# Design review: a minibinder against Desulfovibrionaceae glutaredoxin

The target is glutaredoxin from Desulfovibrionaceae, possibly one domain of the protein.

Target sequence: MRKHIDIVIWDSEADRLHAIERNLRVAMRNLGLFGGISCQSEPPLLGRMGLTGRVPVLEIDGLYWSRGHGRVFSPHECEELLARIMREDIPSPDQL

Starting binder: MAFEVYDSIDLDFDDWVMERQSPDGTIVLFQLNGRSFYYTYEEDNNLYNLYEVTFDENGKILEIEKLVDEPVSLEELKRLLRELKEEQ

This is the structural model for those sequences.
Amino acid sequence: MRKHIDIVIWDSEADRLHAIERNLRVAMRNLGLFGGISCQSEPPLLGRMGLTGRVPVLEIDGLYWSRGHGRVFSPHECEELLARIMREDIPSPDQL
Amino acid sequence: MAFEVYDSIDLDFDDWVMERQSPDGTIVLFQLNGRSFYYTYEEDNNLYNLYEVTFDENGKILEIEKLVDEPVSLEELKRLLRELKEEQ
């Protein structure tokens, strides 16, 4: 069972970033996960990554996860994603 | 051939979509039912092309298949993606 996960939140809007971070922490607590959450919000970097207008996006293990644009991921939605990743059913970039 | 991926499509799926990017960050891929796709945006006409990408056992791109004969509207793109998600 995976116990550690590091997440990057890609988003340009501060209130949404904070809400998603809180919801991720709730999800991590419910699943018994530890790890860091960091944020990337600078417009030139979002543009270079092809993410402008496509935020929020979660980066986990070199993969990028979205569920709609311009909205806060709920705690349940975050928990669903993290549980899916914990099962190790999704190939990492190192397997490509 | 370089594919341009624009960032202004709203994929209203009731599920998480996973994307990969090339090392240079110029191609954005997403997956539905284990199949990898990307779309390109024709800004002048506000239309989209949809592509499927397959990979070999080493994770290198094996094939890119264009799934539409002509560029399509955002509504049609969403419909096609929903159908692809519901296959199986």
């Amino acid at each position: 069972m995976r116990k550690h996960i590091d997440i990057v939140i890609w988003d340009s809007e501060a209130d949404r970033l904070h809400a998603i971070e809180r919801n991720l922490r709730v999800a991590m607590r419910n699943l018994g996960l530890f790890g860091g959450i960091s944020c990337q919000s600078e417009p030139p970097l979002l543009g270079r990554m092809g993410l402008t207008g496509r935020v929020p996006v979660l980066e986990i293990d070199g993969l990028y996860w979205s569920r709609g644009h311009g909205r806060v991921f709920s705690p349940h939605e975050c928990e669903e994603l993290l549980a899916r990743i914990m099962r190790e059913d999704i190939p990492s970039p190192d397997q490509l | 051939m370089a594919f341009e991926v624009y960032d202004s499509i709203d994929l209203d799926f009731d599920d998480w979509v996973m994307e990969r990017q090339s090392p240079d960050g110029t191609i954005v891929l997403f997956q539905l039912n284990g199949r990898s796709f990307y779309y390109t945006y024709e800004e002048d006409n506000n239309l989209y092309n949809l592509y499927e990408v397959t990979f070999d056992e080493n994770g290198k791109i094996l094939e890119i298949e264009k799934l539409v004969d002509e560029p399509v509207s955002l509504e049609e793109l969403k419909r096609l993606l929903r159908e692809l998600k519901e296959e199986q």

Every structure and every effect on binding described here is a computational prediction, not a measurement.

## The binder's first two strands

The first variant combines V17A and E19N in the binder's first strand. With these applied, binding to the target is presumably reduced. The model cannot place either this variant or the starting design reliably on the target, so no contact explains the difference. The starting design remains the incumbent, the best design so far and the basis for the next variant.

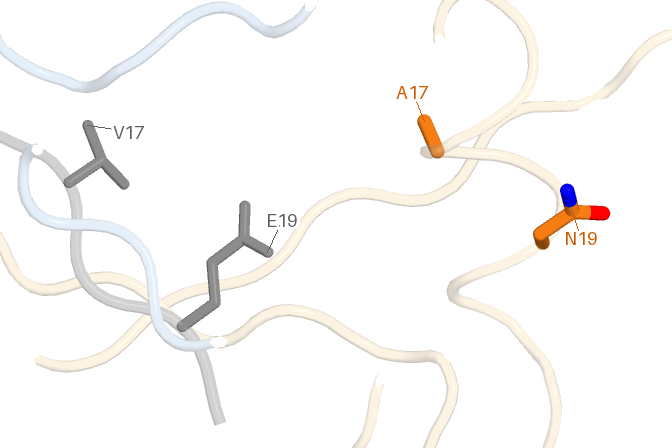
V17A and E19N, with the old binder laid onto the new pose, old side chains gray and new ones orange; target residues, blue in close-ups, are too distant to appear here. Each close-up shows one of several predicted models, with close polar atoms joined by dashes; some don't hold up in repeat predictions, and the text doesn't count them.

For the binder in complex with the target, I27M in the second strand is predicted to be a strongly affinity-enhancing change. A well-defined complex emerges, with M27 resting against P93 and L96 in the target's C-terminal tail. Methionine is longer and more flexible than isoleucine, which may help it reach this nonpolar surface. I27M is carried forward.

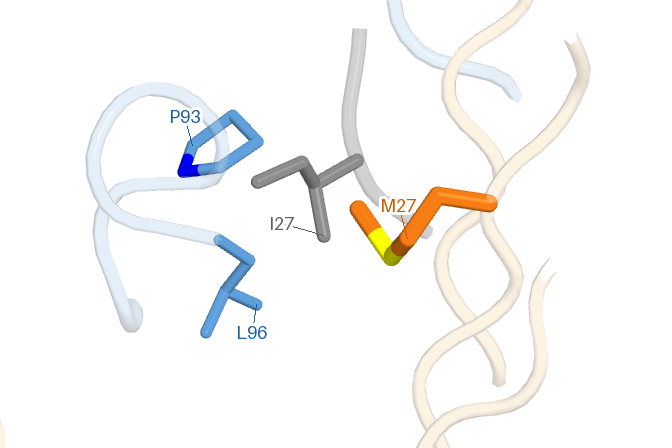
I27M beside target P93 and L96, with the old binder laid onto the new pose.

Per the model, binding after E19V in the first strand and E63A in the fifth moves sharply downward relative to the incumbent. Binder position 19 keeps its backbone hydrogen bond with target Y64, and position 63 has no lasting contact before or after. The contacts do not explain the loss, and the pair is dropped.

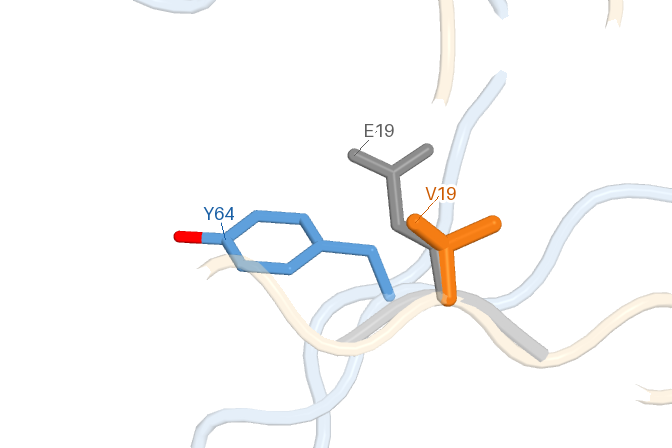
E19V beside target Y64.

## Binder loop position 16 and other sites

Our calculations indicate that W16V, in the loop before the first strand, strongly disfavors complex formation. The incumbent's W16 lies against target L58, W65, S66, R67, F73, E77 and L81, where a strand and a helix meet, and hydrogen-bonds to the backbone of E77. With valine, the binder has no reliable placement. A small branched side chain probably cannot cover this surface, and it offers no hydrogen-bond donor.

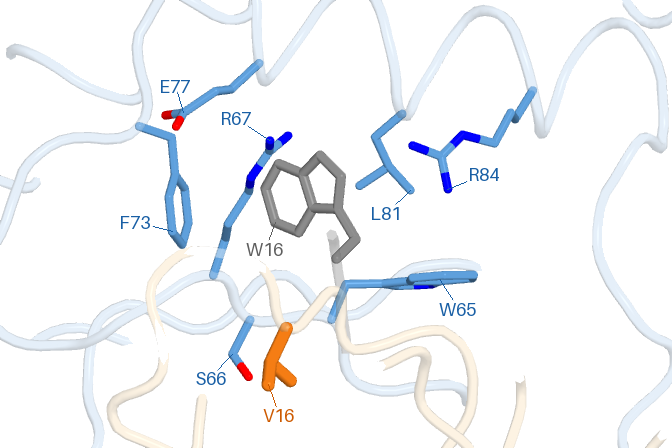
W16V laid onto the earlier pose, among target residues including W65, F73, E77 and L81.

With D7N, W16E and L29A applied, binding is presumably much reduced. In the incumbent, D7 in the first helix touches target R54, L29 in the second strand meets target P91, and W16 occupies its broad site. The variant alters all of these patches and has no dependable pose, so the loss cannot be assigned to one substitution.

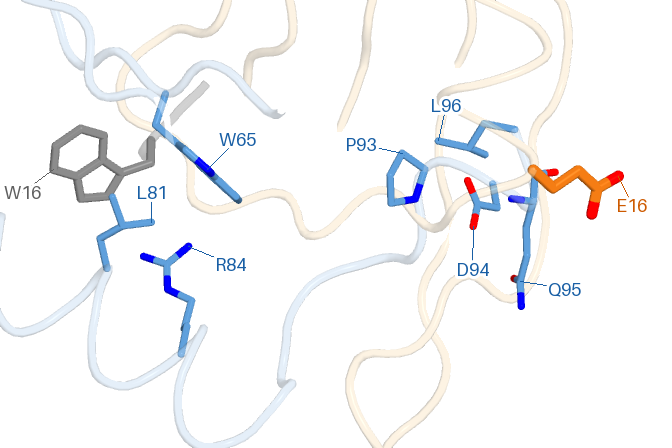
W16E laid onto the earlier pose, with target W65, L81, R84 and P93 through L96.

The variant combining D7W, W16Y and G59Y is predicted to be strongly affinity-reducing. Beforehand, binder D7 contacts target R54, W16 sits by target W65, and the loop residue G59 only grazes target P91 and Q95. Afterward, no clear complex forms. Crowding at position 7, a poorer fit at 16 or a stiffer loop at 59 could each contribute.

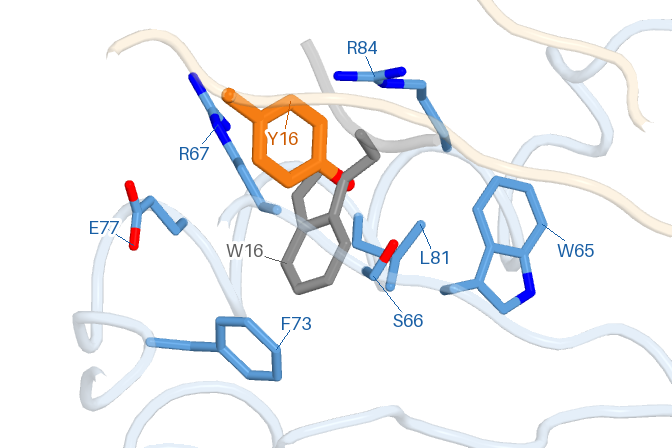
W16Y laid onto the earlier pose, near target W65, F73, E77 and L81.

Per the model, binding after F55Y in the fourth strand moves downward. Either ring lies against target P91, but binder F3 loses its contact with target L51 elsewhere. The added hydroxyl may disturb how the binder sits, although the local contacts show no cause.

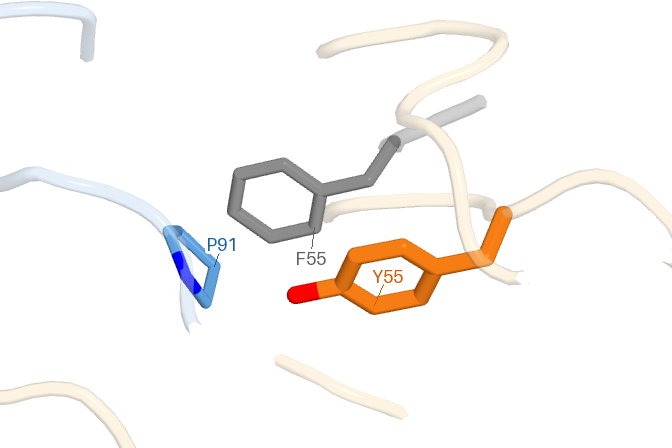
F55Y beside target P91.

Our calculations indicate that W16E, E19V and Q31G together strongly disfavor complex formation. The binder has no settled position, leaving no evidence of the W16 contacts or of the backbone bond from position 19 to target Y64. Binder Q31 has no stable contact to lose, though glycine could weaken the second strand.

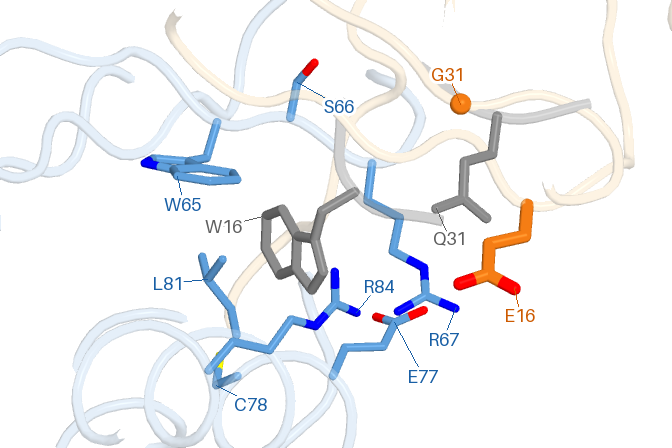
W16E and Q31G laid onto the earlier pose, with target residues including W65, E77 and L81.

With D7N, W16E and E19V applied, binding is presumably far weaker. The incumbent's contacts from these positions, to target R54, the W65 patch and Y64 respectively, give way to an uncertain pose. W16E is a recurring suspect, but this combination does not isolate it.

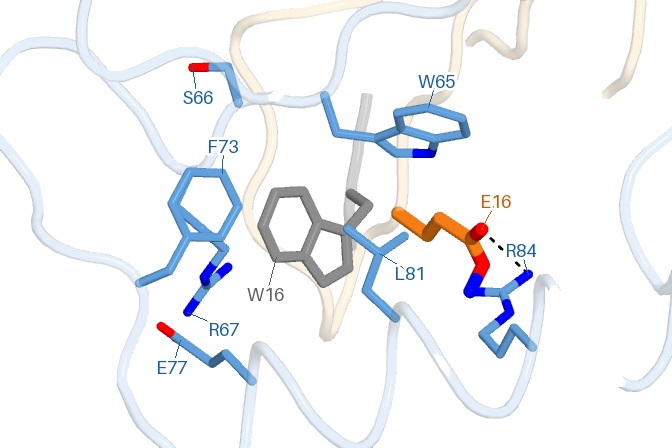
W16E near target W65, R67, F73, E77 and L81.

W16Y alone is predicted to be a strongly affinity-reducing change. The model no longer finds a convincing complex, so an aromatic ring at this position is apparently not enough. The larger indole of tryptophan probably spans the surface between target L58, W65 and L81 better than a phenol does. The incumbent still carries only I27M.

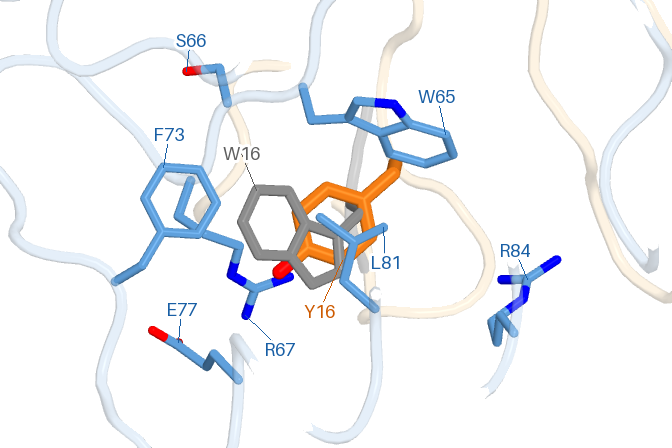
W16Y near target W65, F73, E77 and L81.

## The binder's sheet and adjoining loops

Per the model, binding after E19V and the third-strand substitution Y38A moves upward. V19 keeps the backbone bond with target Y64, while A38 gives up the tyrosine's contact with target L96, and the pose shifts. Binder D7 gains a salt bridge with target R54, R20 hydrogen-bonds to the backbone of target P91, and M27 now reaches that proline too. In exchange, binder R20, F55 and I61 lose packing against target P93, P91 and L96, respectively.

Removing the bulky tyrosine may let the binder settle differently, though Y38A is not tested alone. E19V also appears in losing variants, so its own contribution is unclear. Both substitutions are carried forward.

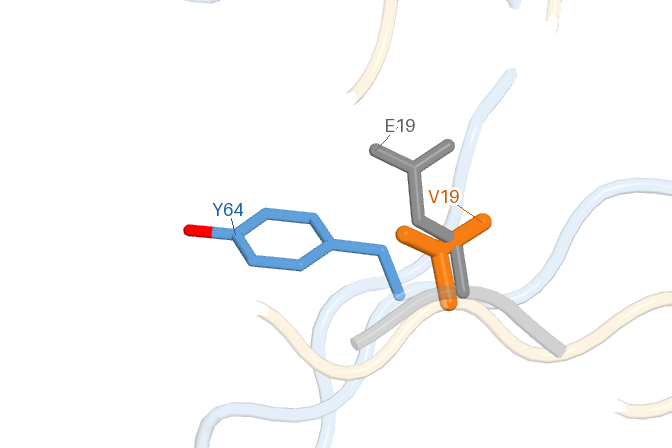
E19V beside target Y64.

Our calculations indicate that L29F with the loop substitution E57W strongly disfavors complex formation. F29 loses the leucine's contact with target P91, and position 57 trades a glancing contact with target R87 for equally faint ones with E88 and Q95. Binder R20 loses its hydrogen bond to target P91, while G59 loses its backbone bond, and I61 its packing, with target D89. The added bulk plausibly displaces the tail.

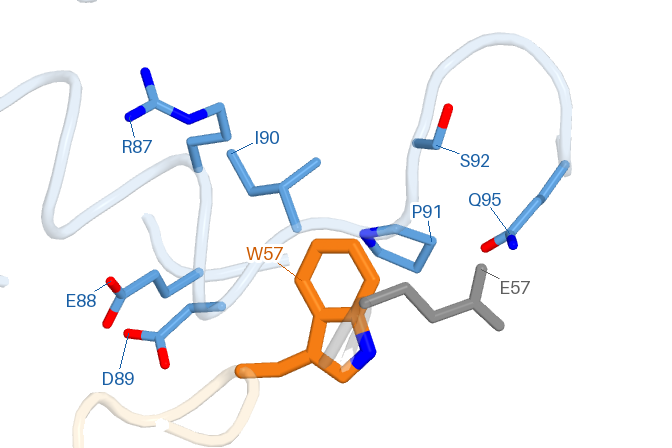
E57W beside target R87 through S92 and Q95, with the old binder laid onto the new pose.

With W16E applied alone, binding is presumably much reduced. The tryptophan's packing and its hydrogen bond to target E77 give way to an undefined complex. Glutamate would put a negative charge on a largely nonpolar patch beside the acidic E77. This substitution could be enough to explain the earlier losses that include it.

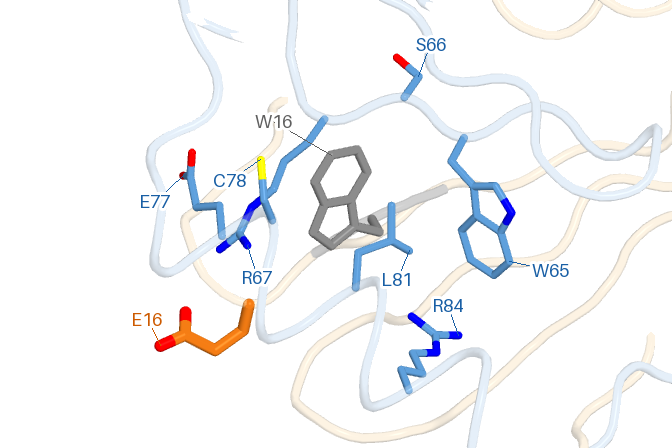
W16E laid onto the earlier pose, near target W65, E77, C78 and L81.

## The binder's N-terminal segment

The variant pairing the loop substitutions F3V and I61L is predicted to be strongly affinity-reducing. The incumbent's F3 nestles against target M49, G50, L51 and Y64, and its I61 against target D89 and P91. The variant cannot be placed with confidence. Losing the aromatic ring, reshaping the contact with the tail, or both may be responsible.

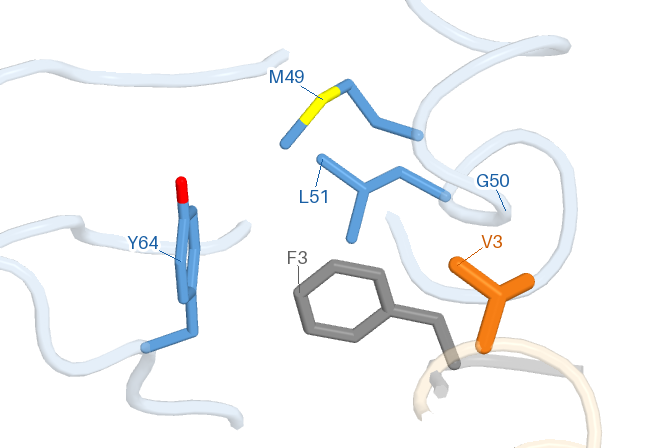
F3V laid onto the earlier pose, with target M49, G50, L51 and Y64.

Per the model, binding after D7H moves steeply downward. Binder D7 forms a salt bridge with target R54, whereas the histidine variant has no reliable pose. Histidine cannot supply the negative charge, which suggests that this ion pair helps hold the binder in place.

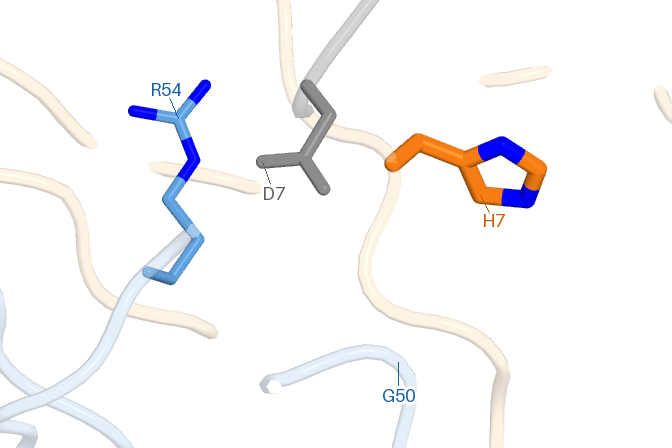
D7H laid onto the earlier pose, with target G50 and R54.

Our calculations indicate that A2L, S22L and R82E together favor complex formation. None of the original residues holds a lasting contact. L2 now packs against target M49 and Y64 and forms a backbone hydrogen bond with M49, while L22 in the first strand meets target P93. E82, in the second helix, still has no steady partner. Binder F3 gains target V57 and R20 regains target P93, although V53 loses target P91.

The leucines are the likely contributors, since they add nonpolar contact, but neither is isolated. All three substitutions are carried forward.

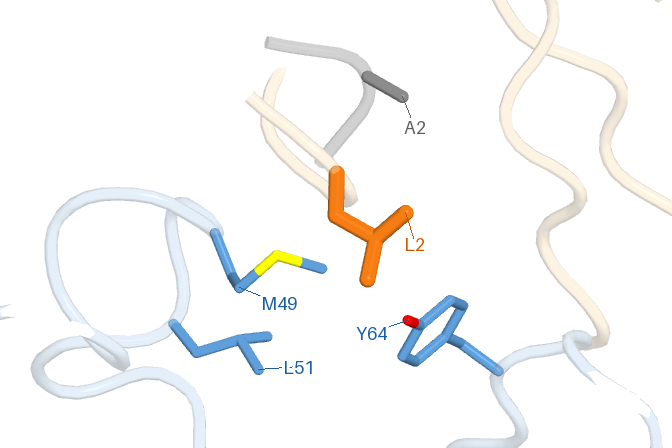
A2L with target M49, L51 and Y64.

With F3M, W16Y and F55K applied, binding is presumably much reduced. Binder F3 contacts target L51, R54, V57, Y64 and S66, whereas M3 merely brushes target G53. Y16 keeps most of the tryptophan's contacts here, including the hydrogen bond, but loses target L58, and binder M27 loses target P91.

There are gains as well. Where F55 only skims the tail, K55 forms a salt bridge with target E88 and a hydrogen bond to the backbone of D89. Binder D15 pairs with target R84, and V53 returns to target P91. These apparently do not offset the lost packing, and the incumbent stands.

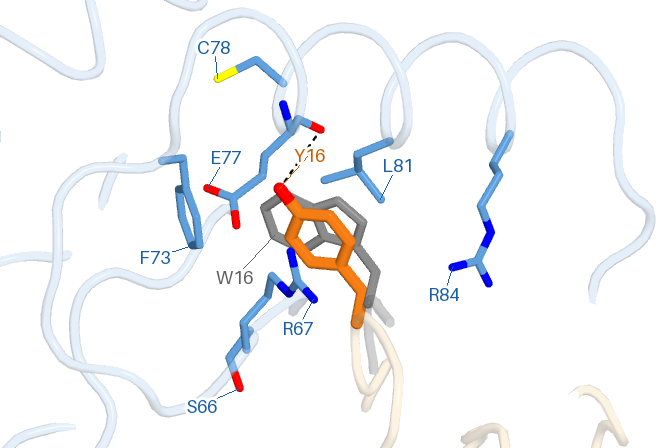
W16Y near target R67, F73, E77 and L81.

## The interface as a whole

The best design carries A2L, E19V, S22L, I27M, Y38A and R82E. It has a confidently modelled interface and is predicted to bind far better than the start.

Best design: MLFEVYDSIDLDFDDWVMVRQLPDGTMVLFQLNGRSFAYTYEEDNNLYNLYEVTFDENGKILEIEKLVDEPVSLEELKRLLEELKEEQ

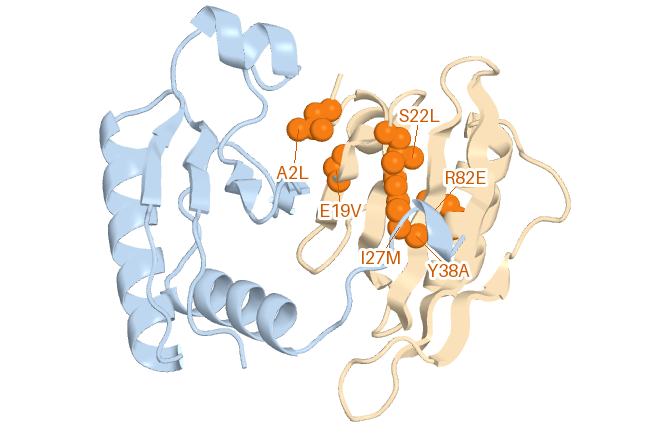
The whole final complex, with the target pale blue, the binder pale orange and side chains that differ from the start as orange spheres.

The predictions favor a binder strand that pairs with the target's own, through backbone bonds from binder positions 17 and 19 to target S66 and Y64. Beside it they favor tryptophan at 16, where valine, tyrosine and glutamate each cause a large predicted loss. Near the binder's N-terminus, they favor aspartate at 7, facing target R54. Phenylalanine at 3 and leucine at 2 also appear to suit the patch around target M49, L51 and Y64, though that evidence comes from combined substitutions.

Along the target's tail, the predictions favor medium-sized nonpolar side chains against P91, P93 and L96. Methionine at binder position 27 has the clearest support, with L22, L29 and I61 alongside it, and phenylalanine is preferred to tyrosine at 55. They argue against replacing binder W16, removing the charge at 7, or adding large rings at 29 and 57 together, and they suggest that new salt bridges are a poor trade for established aromatic packing.